# Replacements in a minibinder against an Ig-like domain-containing protein

The target is an Ig-like domain-containing protein from Sordariales, possibly just one domain of it.

Target sequence: MKPTTALLPLFTLLTSASATPVSSRAITSADFSNFSVSCSGTTCSYSTNIVLSDSTAFRCTHSTTGATIPANSGFWSCTAANLFLRFNKLPNPTAAYRIVLTDARVPGSSMTVSHLSPVSEWPGDAAYTGPSSFTAS

Starting binder: FEERVARYLARFAGSPEAVEREVKKFPEFRNAKYELKKSPGFYIILIQGEEKSYVVQVYGSKVSLKLAN

Folding the sequences together gives this model.
């Protein structure tokens, strides 16, 4: 018998009815999974799942024309508004693809996280062969 | 730099097209790629330069510009 426990959870539940995270908290990281980039014929296809450090989960996809990956991907289509994913191929000496996510959901309070993927993970600028999961910070 | 550009752009905050046009006049952005995204209550201009990217947020009569590398 635990009759007193039920009253405290109900009171707590009423206070946590607004438990939606305060939107002013900046993300610190984004976890990528099923990250995939490959080219076939004259089309390159891009996809990933993303979970932010605030637990927001969404998916981004993109498509470009060409046999190889462009140096700038352009902005991917994401299933959540005002979250912007792209990559840039950085020149020497860095020699990496910088995968960049910008969180602009809160007016006046944007945050950007990134991940460097060495060019060895991008053979021929035509596929991604590195880990399909990684964290941008 | 970012504060000065944001203050200038705030003059045009009522027109997304005007803000985008005025951004393109800055020599720091002349070779950049631009994308305008409209959301309820504010809009966003993405600026993708060769080495630096920026996010411009326009909300009400205010503008912010922030490095987004």
């Amino acid at each position: 018998m635990k009759p007193t426990t039920a009253l405290l959870p109900l009171f707590t539940l009423l206070t946590s009815a607004s438990a939606t995270p305060v939107s002013s908290r900046a993300i610190t990281s984004a976890d990528f999974s099923n990250f995939s980039v490959s080219c076939s014929g004259t089309t390159c296809s891009y996809s990933t799942n993303i979970v932010l450090s605030d637990s927001t989960a969404f998916r981004c996809t993109h498509s470009t024309t060409g046999a190889t990956i462009p140096a700038n991907s352009g902005f991917w289509s994401c299933t959540a508004a005002n979250l912007f994913l792209r990559f840039n191929k950085l020149p020497n000496p860095t020699a990496a693809y910088r995968i960049v996510l910008t969180d602009a959901r809160v007016p006046g309070s944007s945050m950007t996280v990134s991940h460097l993927s060495p060019v060895s993970e991008w053979p021929g600028d035509a596929a991604y062969t590195g880990p399909s999961s990684f964290t941008a910070s | 730099f970012e504060e000065r550009v944001a203050r200038y752009l705030a003059r045009f905050a009522g027109s997304p097209e005007a803000v985008e046009r005025e951004v393109k006049k800055f020599p720091e952005f002349r070779n950049a790629k631009y994308e305008l995204k409209k959301s309820p209550g504010f809009y966003i201009i993405l600026i993708q330069g060769e080495e630096k990217s920026y996010v411009v947020q326009v909300y009400g009569s205010k503008v912010s510009l922030k490095l987004a590398n």

All structures and outcomes here are computed predictions about the binding interface, not measurements.

## Round 1: K33R+Q48M

The binder is modified through K33R+Q48M, and its predicted affinity rises. On binder strand 2, Q48 rests only against target N72, whereas M48 also reaches target F75, R86 and N88. On strand 1, K33 hardly meets N72, but R33 lies against it and hydrogen bonds to both its backbone and side chain.

Methionine's flexible nonpolar chain and arginine's extra hydrogen bond donors could each help. Both are carried forward, and this variant becomes the reference, meaning the best design so far, on which the next round builds.

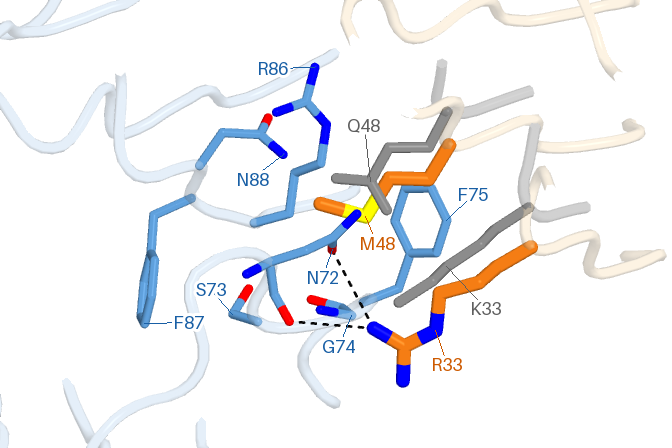
Q48M and K33R beside target N72, F75, R86 and N88, with old side chains gray, new ones orange and target residues blue. Throughout, dashed lines are the polar contacts of just the one model drawn; a bond that most other predictions lack is treated as absent in the text.

## Round 2: F1M+E51V

Against the reference, F1M+E51V wins on predicted affinity. Binder position 1 has no lasting target contact with either residue. In a binder loop, E51 only grazes target R98, while V51 hydrogen bonds to it through the binder backbone. Binder R33 gives up a hydrogen bond to target N72.

Because the new bond uses the main chain, valine may help by changing how the loop sits, though its effect is not isolated. Both replacements are kept.

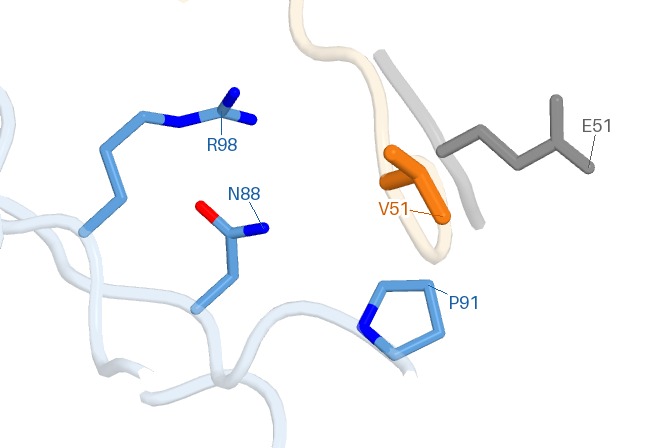
E51V with target N88, P91 and R98.

## Round 3: F42D+V55S+Q57M

For F42D+V55S+Q57M, the affinity prediction is a steep decline from the reference. The variant cannot be placed reliably on the target, so only the old contacts offer clues. Q57, on binder strand 3, hydrogen bonds to the backbone of target loop residues A104, V106, G108 and S109. Binder F42 rests on target P107, and binder V55 on target T102.

Methionine cannot reproduce glutamine's amide bonds, and aspartate and serine offer little nonpolar surface. Any of these losses could matter, and the reference stands.

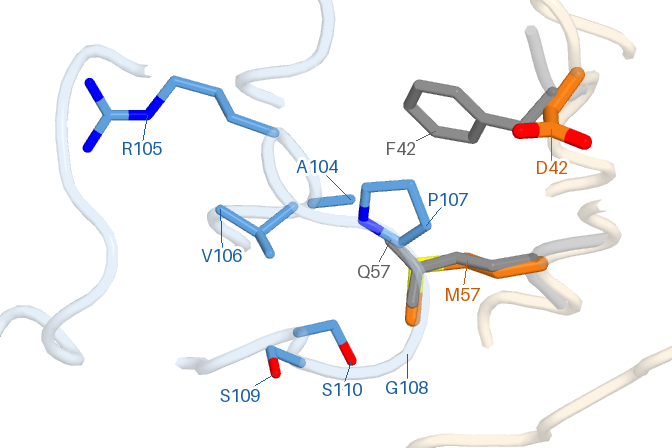
Q57M and F42D, with the variant laid onto the earlier design's pose, beside target residues A104 to S110.

## Round 4: M48E+Q57E+A68I

With M48E+Q57E+A68I, the binder is expected to rank far below the reference. Binder E48 hydrogen bonds to target N72 but lacks methionine's packing against G74, F75 and R86. Binder E57 trades the bonds to the target loop backbone for one to S110. Binder I68 skims target R98 and V100, without the backbone bond that A68 makes to R86.

The binder also shifts, separating its I44 from target N82 and its L46 from target F84. Glutamate lacks glutamine's donor group, a plausible problem at position 57, but the other replacements may share the blame. None is kept.

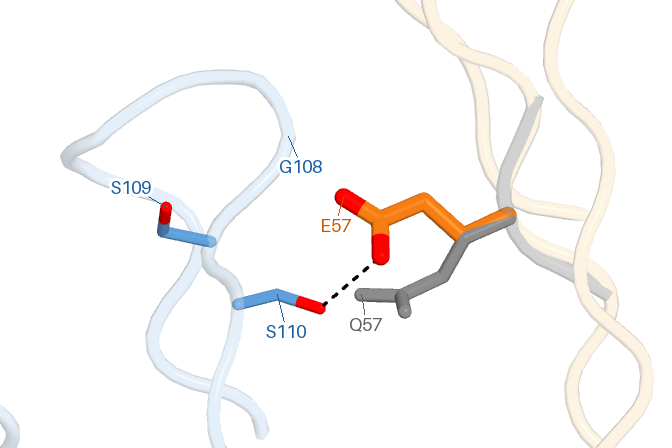
Q57E near target G108, S109 and S110, with the old binder laid onto the new pose.

## Round 5: Q57K+K66L

The Q57K+K66L variant shows greatly reduced binding in the prediction. Binder K57 still bonds to the target loop backbone, now at V106, P107 and S109. On binder strand 4, K66 bonds to the backbone of target S110; L66 instead leans on target T102 and makes a main-chain bond to R86.

The pose moves, bringing binder K52 and S53 to target N72 while pulling binder M48 off N72 and R86. The new contacts apparently fail to make up for the old arrangement, and the reference stays.

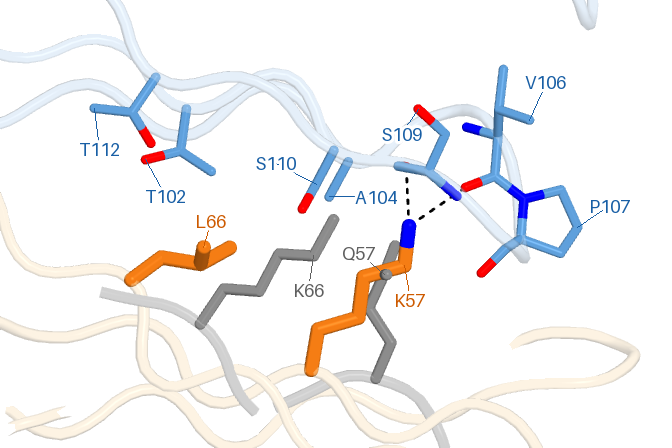
Q57K and K66L with target T102, V106, P107, S109 and S110.

## Round 6: F42A+Q57E+Y59R

The prediction suggests that F42A+Q57E+Y59R binds far less strongly than the reference. No trustworthy bound arrangement emerges. In the reference, binder F42, Q57 and Y59 all touch target P107, and Y59 also covers G108.

Aromatic rings often pair well with proline, so removing both rings along with the glutamine amide probably dismantles the hold on this loop. The variant is dropped.

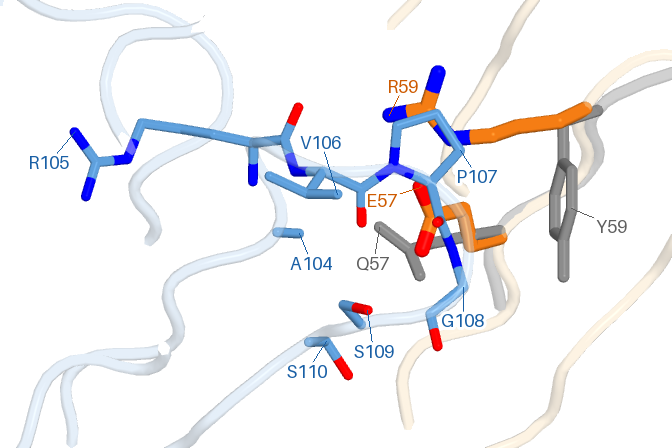
Q57E and Y59R beside target residues A104 to S110, with the variant laid onto the earlier design's pose.

## Round 7: F42G+S53E

F42G+S53E alters binder strands 2 and 3, and predicted affinity falls sharply. The variant's placement is too uncertain to read contacts from. Glycine removes the ring that meets target P107 and may loosen the strand. Binder S53 lies just within reach of target R86, so glutamate might seem a useful partner, but any benefit is invisible in this pair. Neither is retained.

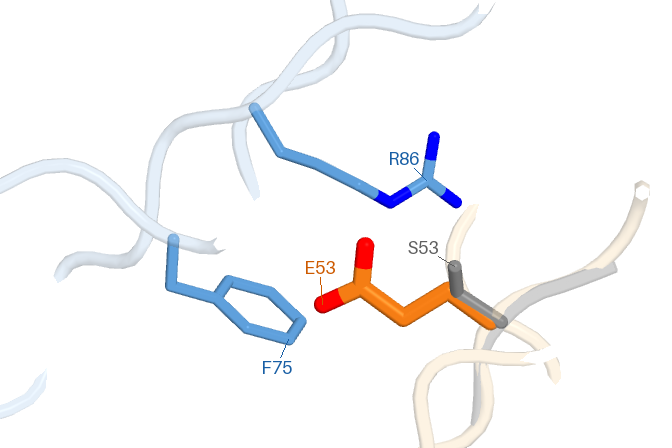
S53E with target F75 and R86, the variant laid onto the earlier design's pose.

## Round 8: E35K+E50D+V51D

Against the reference, E35K+E50D+V51D roughly ties on predicted affinity. Binder K35 settles against target F75, which E35 only brushes. Binder D50 and G49 gain backbone bonds to target N88, and binder D51 adds a salt bridge to target R98 while keeping its backbone bond.

The added contacts bring no clear gain, perhaps because exposed polar groups are already well satisfied by water. The reference is unchanged.

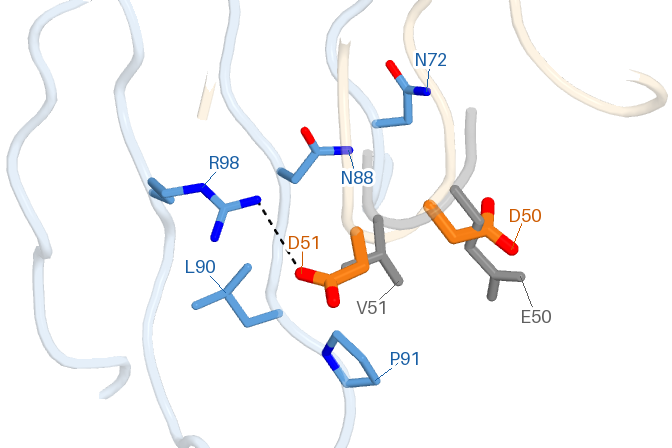
V51D and E50D near target N72, N88 and R98.

## Round 9: Y59T

With Y59T, the binder is predicted to rank below the reference. On binder strand 3, Y59 covers target P107 and G108, whereas the short threonine scarcely reaches P107. Gains elsewhere, including binder Q57 against target G108, do not compensate.

This lone replacement suggests that a broad side chain over the proline and glycine is useful in itself. Y59 stays.

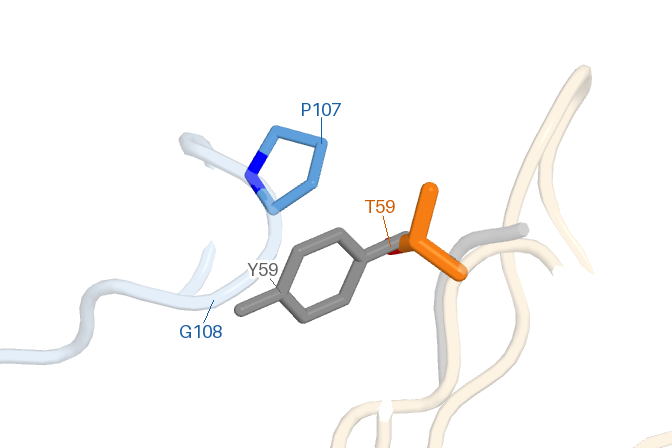
Y59T with target P107 and G108.

## Round 10: S53G

The S53G variant shows improved predicted binding. Serine, on binder strand 3, makes only glancing contact with target R86, and glycine is similarly marginal against F75 and R86. Nearby, binder V55 gains packing against target F75, and the backbones of binder E50 and V51 bond to target N72 and R86, respectively. Bonds from binder V51, Q57 and K66 to target R98, S109 and S110 disappear.

Removing the side chain may let this part of the sheet settle around F75. S53G joins the reference.

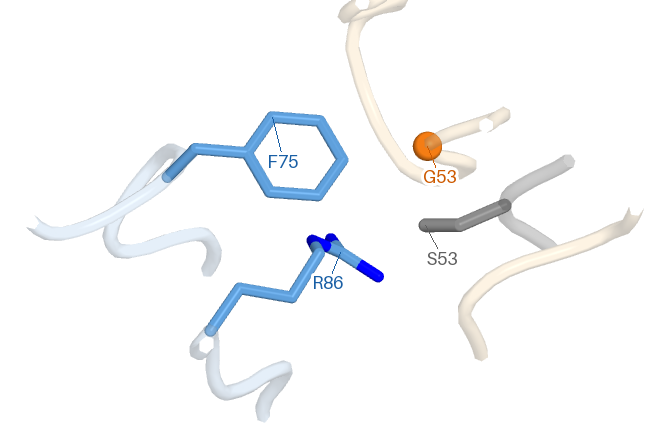
S53G beside target F75 and R86.

## Round 11: L46Y+E50R+N69D

As modelled, L46Y+E50R+N69D seems to bind much less strongly than the reference. Binder L46 spans target F75 and F84, but Y46 keeps only F75. Binder R50 loses the backbone bond to target N72. At the binder's C terminus, D69 exchanges a hydrogen bond with target R86 for a salt bridge with R98.

The pose shifts, and binder I44 leaves target N82. Tyrosine may fit poorly against the aromatic pair, though this round cannot separate the causes. All three are discarded.

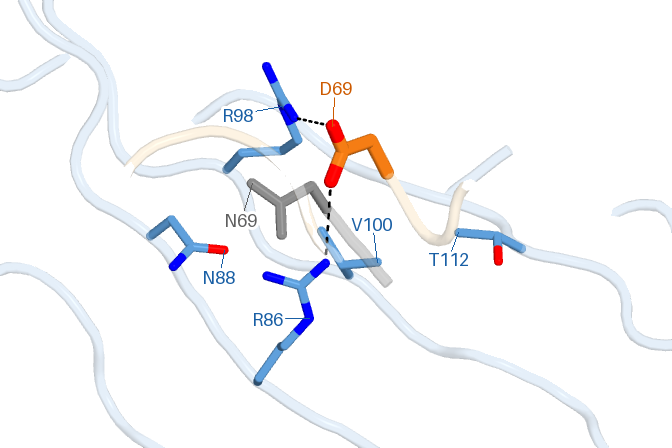
N69D with target R86, N88, R98, V100 and T112.

## Round 12: E50D

The binder is changed by E50D alone, and its predicted affinity holds about steady. Either residue bonds to target N72 through the binder backbone, which probably explains why shortening the acidic side chain matters little. The reference keeps E50.

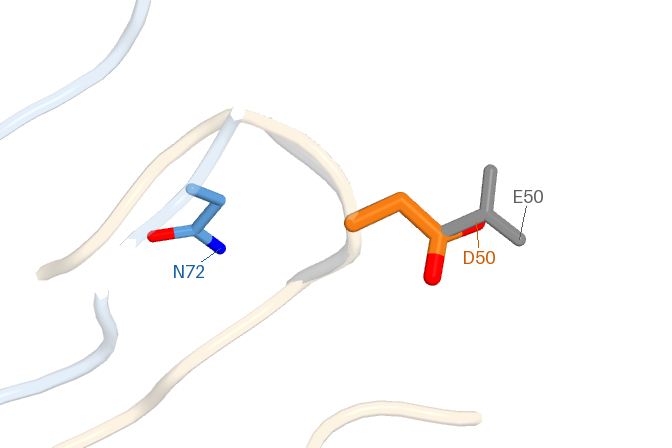
E50D beside target N72.

## Round 13: L46I+N69D

Against the reference, L46I+N69D loses heavily on predicted affinity. Binder I46 still touches target F75 and F84, while binder D69 gives up the bond to target R86 and lies against R98. The backbones of binder G49 and E50 lose their bonds to target N72.

Both replacements look conservative, yet one moves a branch point and the other adds a charge. N69D also features in round 11's large loss, but each time position 46 changes too, so the cause is unresolved. Neither is kept.

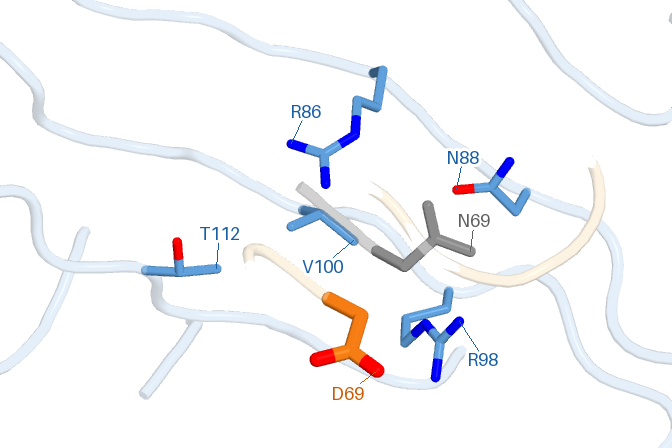
N69D among target R86, N88, R98, V100 and T112.

## Round 14: V23L+M48D+E50D

For V23L+M48D+E50D, the affinity prediction is an improvement over the reference. Binder M48 lies against target G74, F75 and R86; D48 keeps the F75 contact and forms a salt bridge with R86. Meanwhile, binder V51 and A68 lose their backbone bonds to that arginine.

Binder position 23, in helix 2, has no stable target contact before or after. D50 preserves the bond to target N72 and is neutral alone in round 12. The salt bridge is therefore the likeliest explanation, although an indirect effect of L23 remains possible. All three are carried forward.

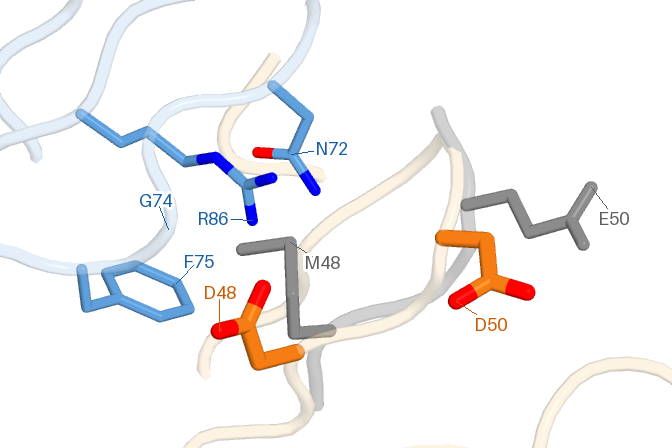
M48D and E50D with target N72, G74, F75 and R86.

## Round 15: F42W+Q57H

With F42W+Q57H, the binder is expected to rank below the reference. Binder W42 maintains the contact with target P107. Binder H57 lies along the target loop and bonds to the backbone of G108 and S109, but lacks glutamine's bonds to A104 and V106. Binder S39 also loses its bond to target N82, and binder V55 leaves F75.

Retaining a ring at 42 and hydrogen bonding at 57 may soften the loss, but the bulkier pair seems to fit less well. The reference stands.

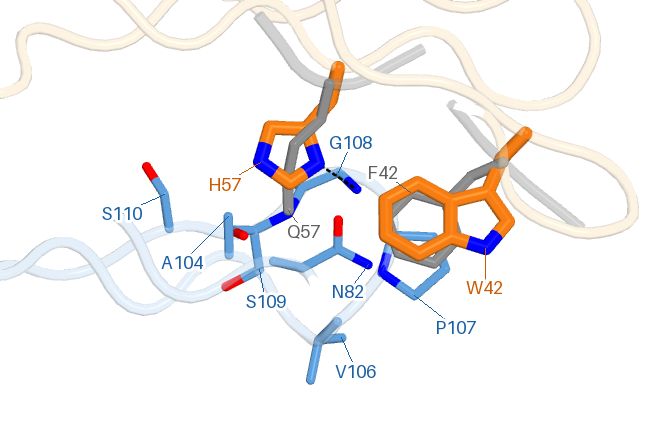
Q57H and F42W near target N82, A104, V106, P107, G108 and S109.

## Round 16: F42M+Q57Y

The F42M+Q57Y variant shows much weaker computed binding. It has no dependable position on the target, so its contacts are unknown. Methionine removes the binder ring beside target P107, and tyrosine is probably too large to reproduce Q57's bonds to the backbone of target A104, V106 and G108. Both are dropped.

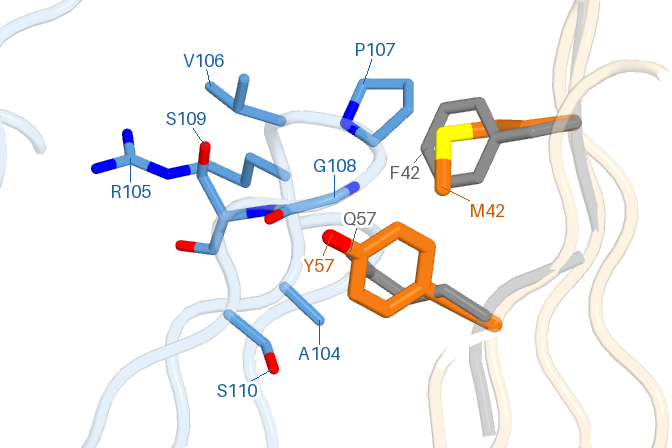
Q57Y and F42M, with the variant laid onto the earlier design's pose, beside target residues A104 to S110.

## Round 17: Y59W

In the prediction, Y59W seems to bind about as strongly as the reference. Binder W59 covers target P107 and G108 just as tyrosine does. Together with Y59T, this suggests that an aromatic face matters more than the hydroxyl, and that a larger ring adds little. Y59 remains.

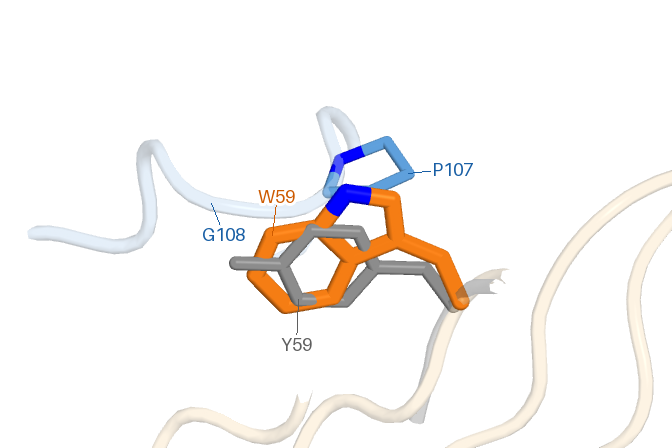
Y59W with target P107 and G108.

## Round 18: K24R+K38F

The binder is modified through K24R+K38F, and its predicted affinity stays about level. Neither binder position 24, in helix 2, nor 38, on strand 1, has a persistent target contact before or after, which fits the neutral result. The replacements are not adopted.

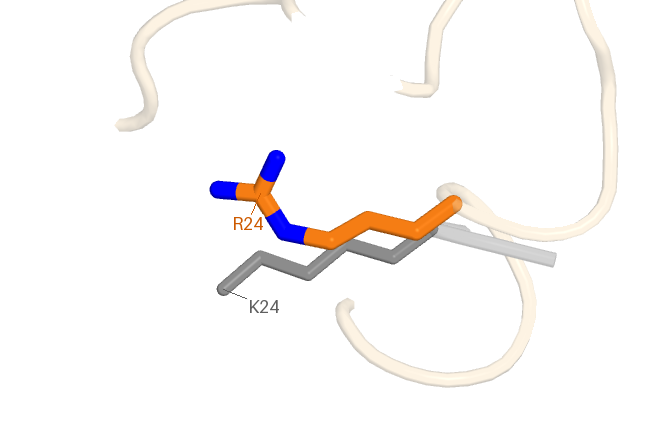
K24R, with no target residue close enough to be drawn.

## The resulting design

The best design overall comes from round 14. It carries F1M+V23L+K33R+Q48D+E50D+E51V+S53G relative to the start and is predicted to bind far better, with a confidently modelled interface.

Final binder: MEERVARYLARFAGSPEAVERELKKFPEFRNARYELKKSPGFYIILIDGDVKGYVVQVYGSKVSLKLAN

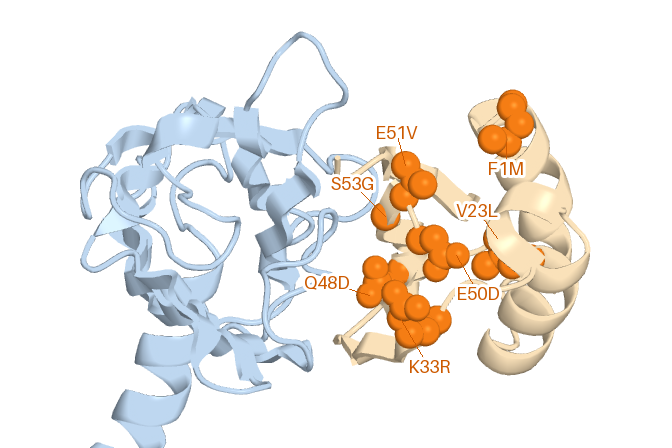
The whole final complex, with the target pale blue, the binder pale orange and side chains that differ from the start as orange spheres.

## What this target wants from a binder

At the target loop around P107, the predictions favor glutamine at binder position 57, bonding to the loop backbone, flanked by aromatic rings: phenylalanine at 42 and tyrosine or tryptophan at 59. Every variant changing 42 or 57 fares worse, although neither position is changed alone.

Over target F75 and F84, they favor the aliphatic surface of binder I44, L46 and V55, with glycine at 53 apparently making room. Binder K37 against target F84, S39 bonded to target N82, and K66 along target S110 to T112 line the edges.

Near target R86, they favor aspartate at binder position 48. The variant with glutamate there does poorly, but carries other interface replacements. Binder positions 49 to 51 bond to target N72 and N88 through their backbone, and either acidic residue suits 50.

The predictions argue against shrinking the rings beside target P107, replacing binder Q57, or combining a change at binder L46 with N69D. They also give no reason to chase contacts for their own sake, since new salt bridges to target R98 accompany both a tie and a large loss.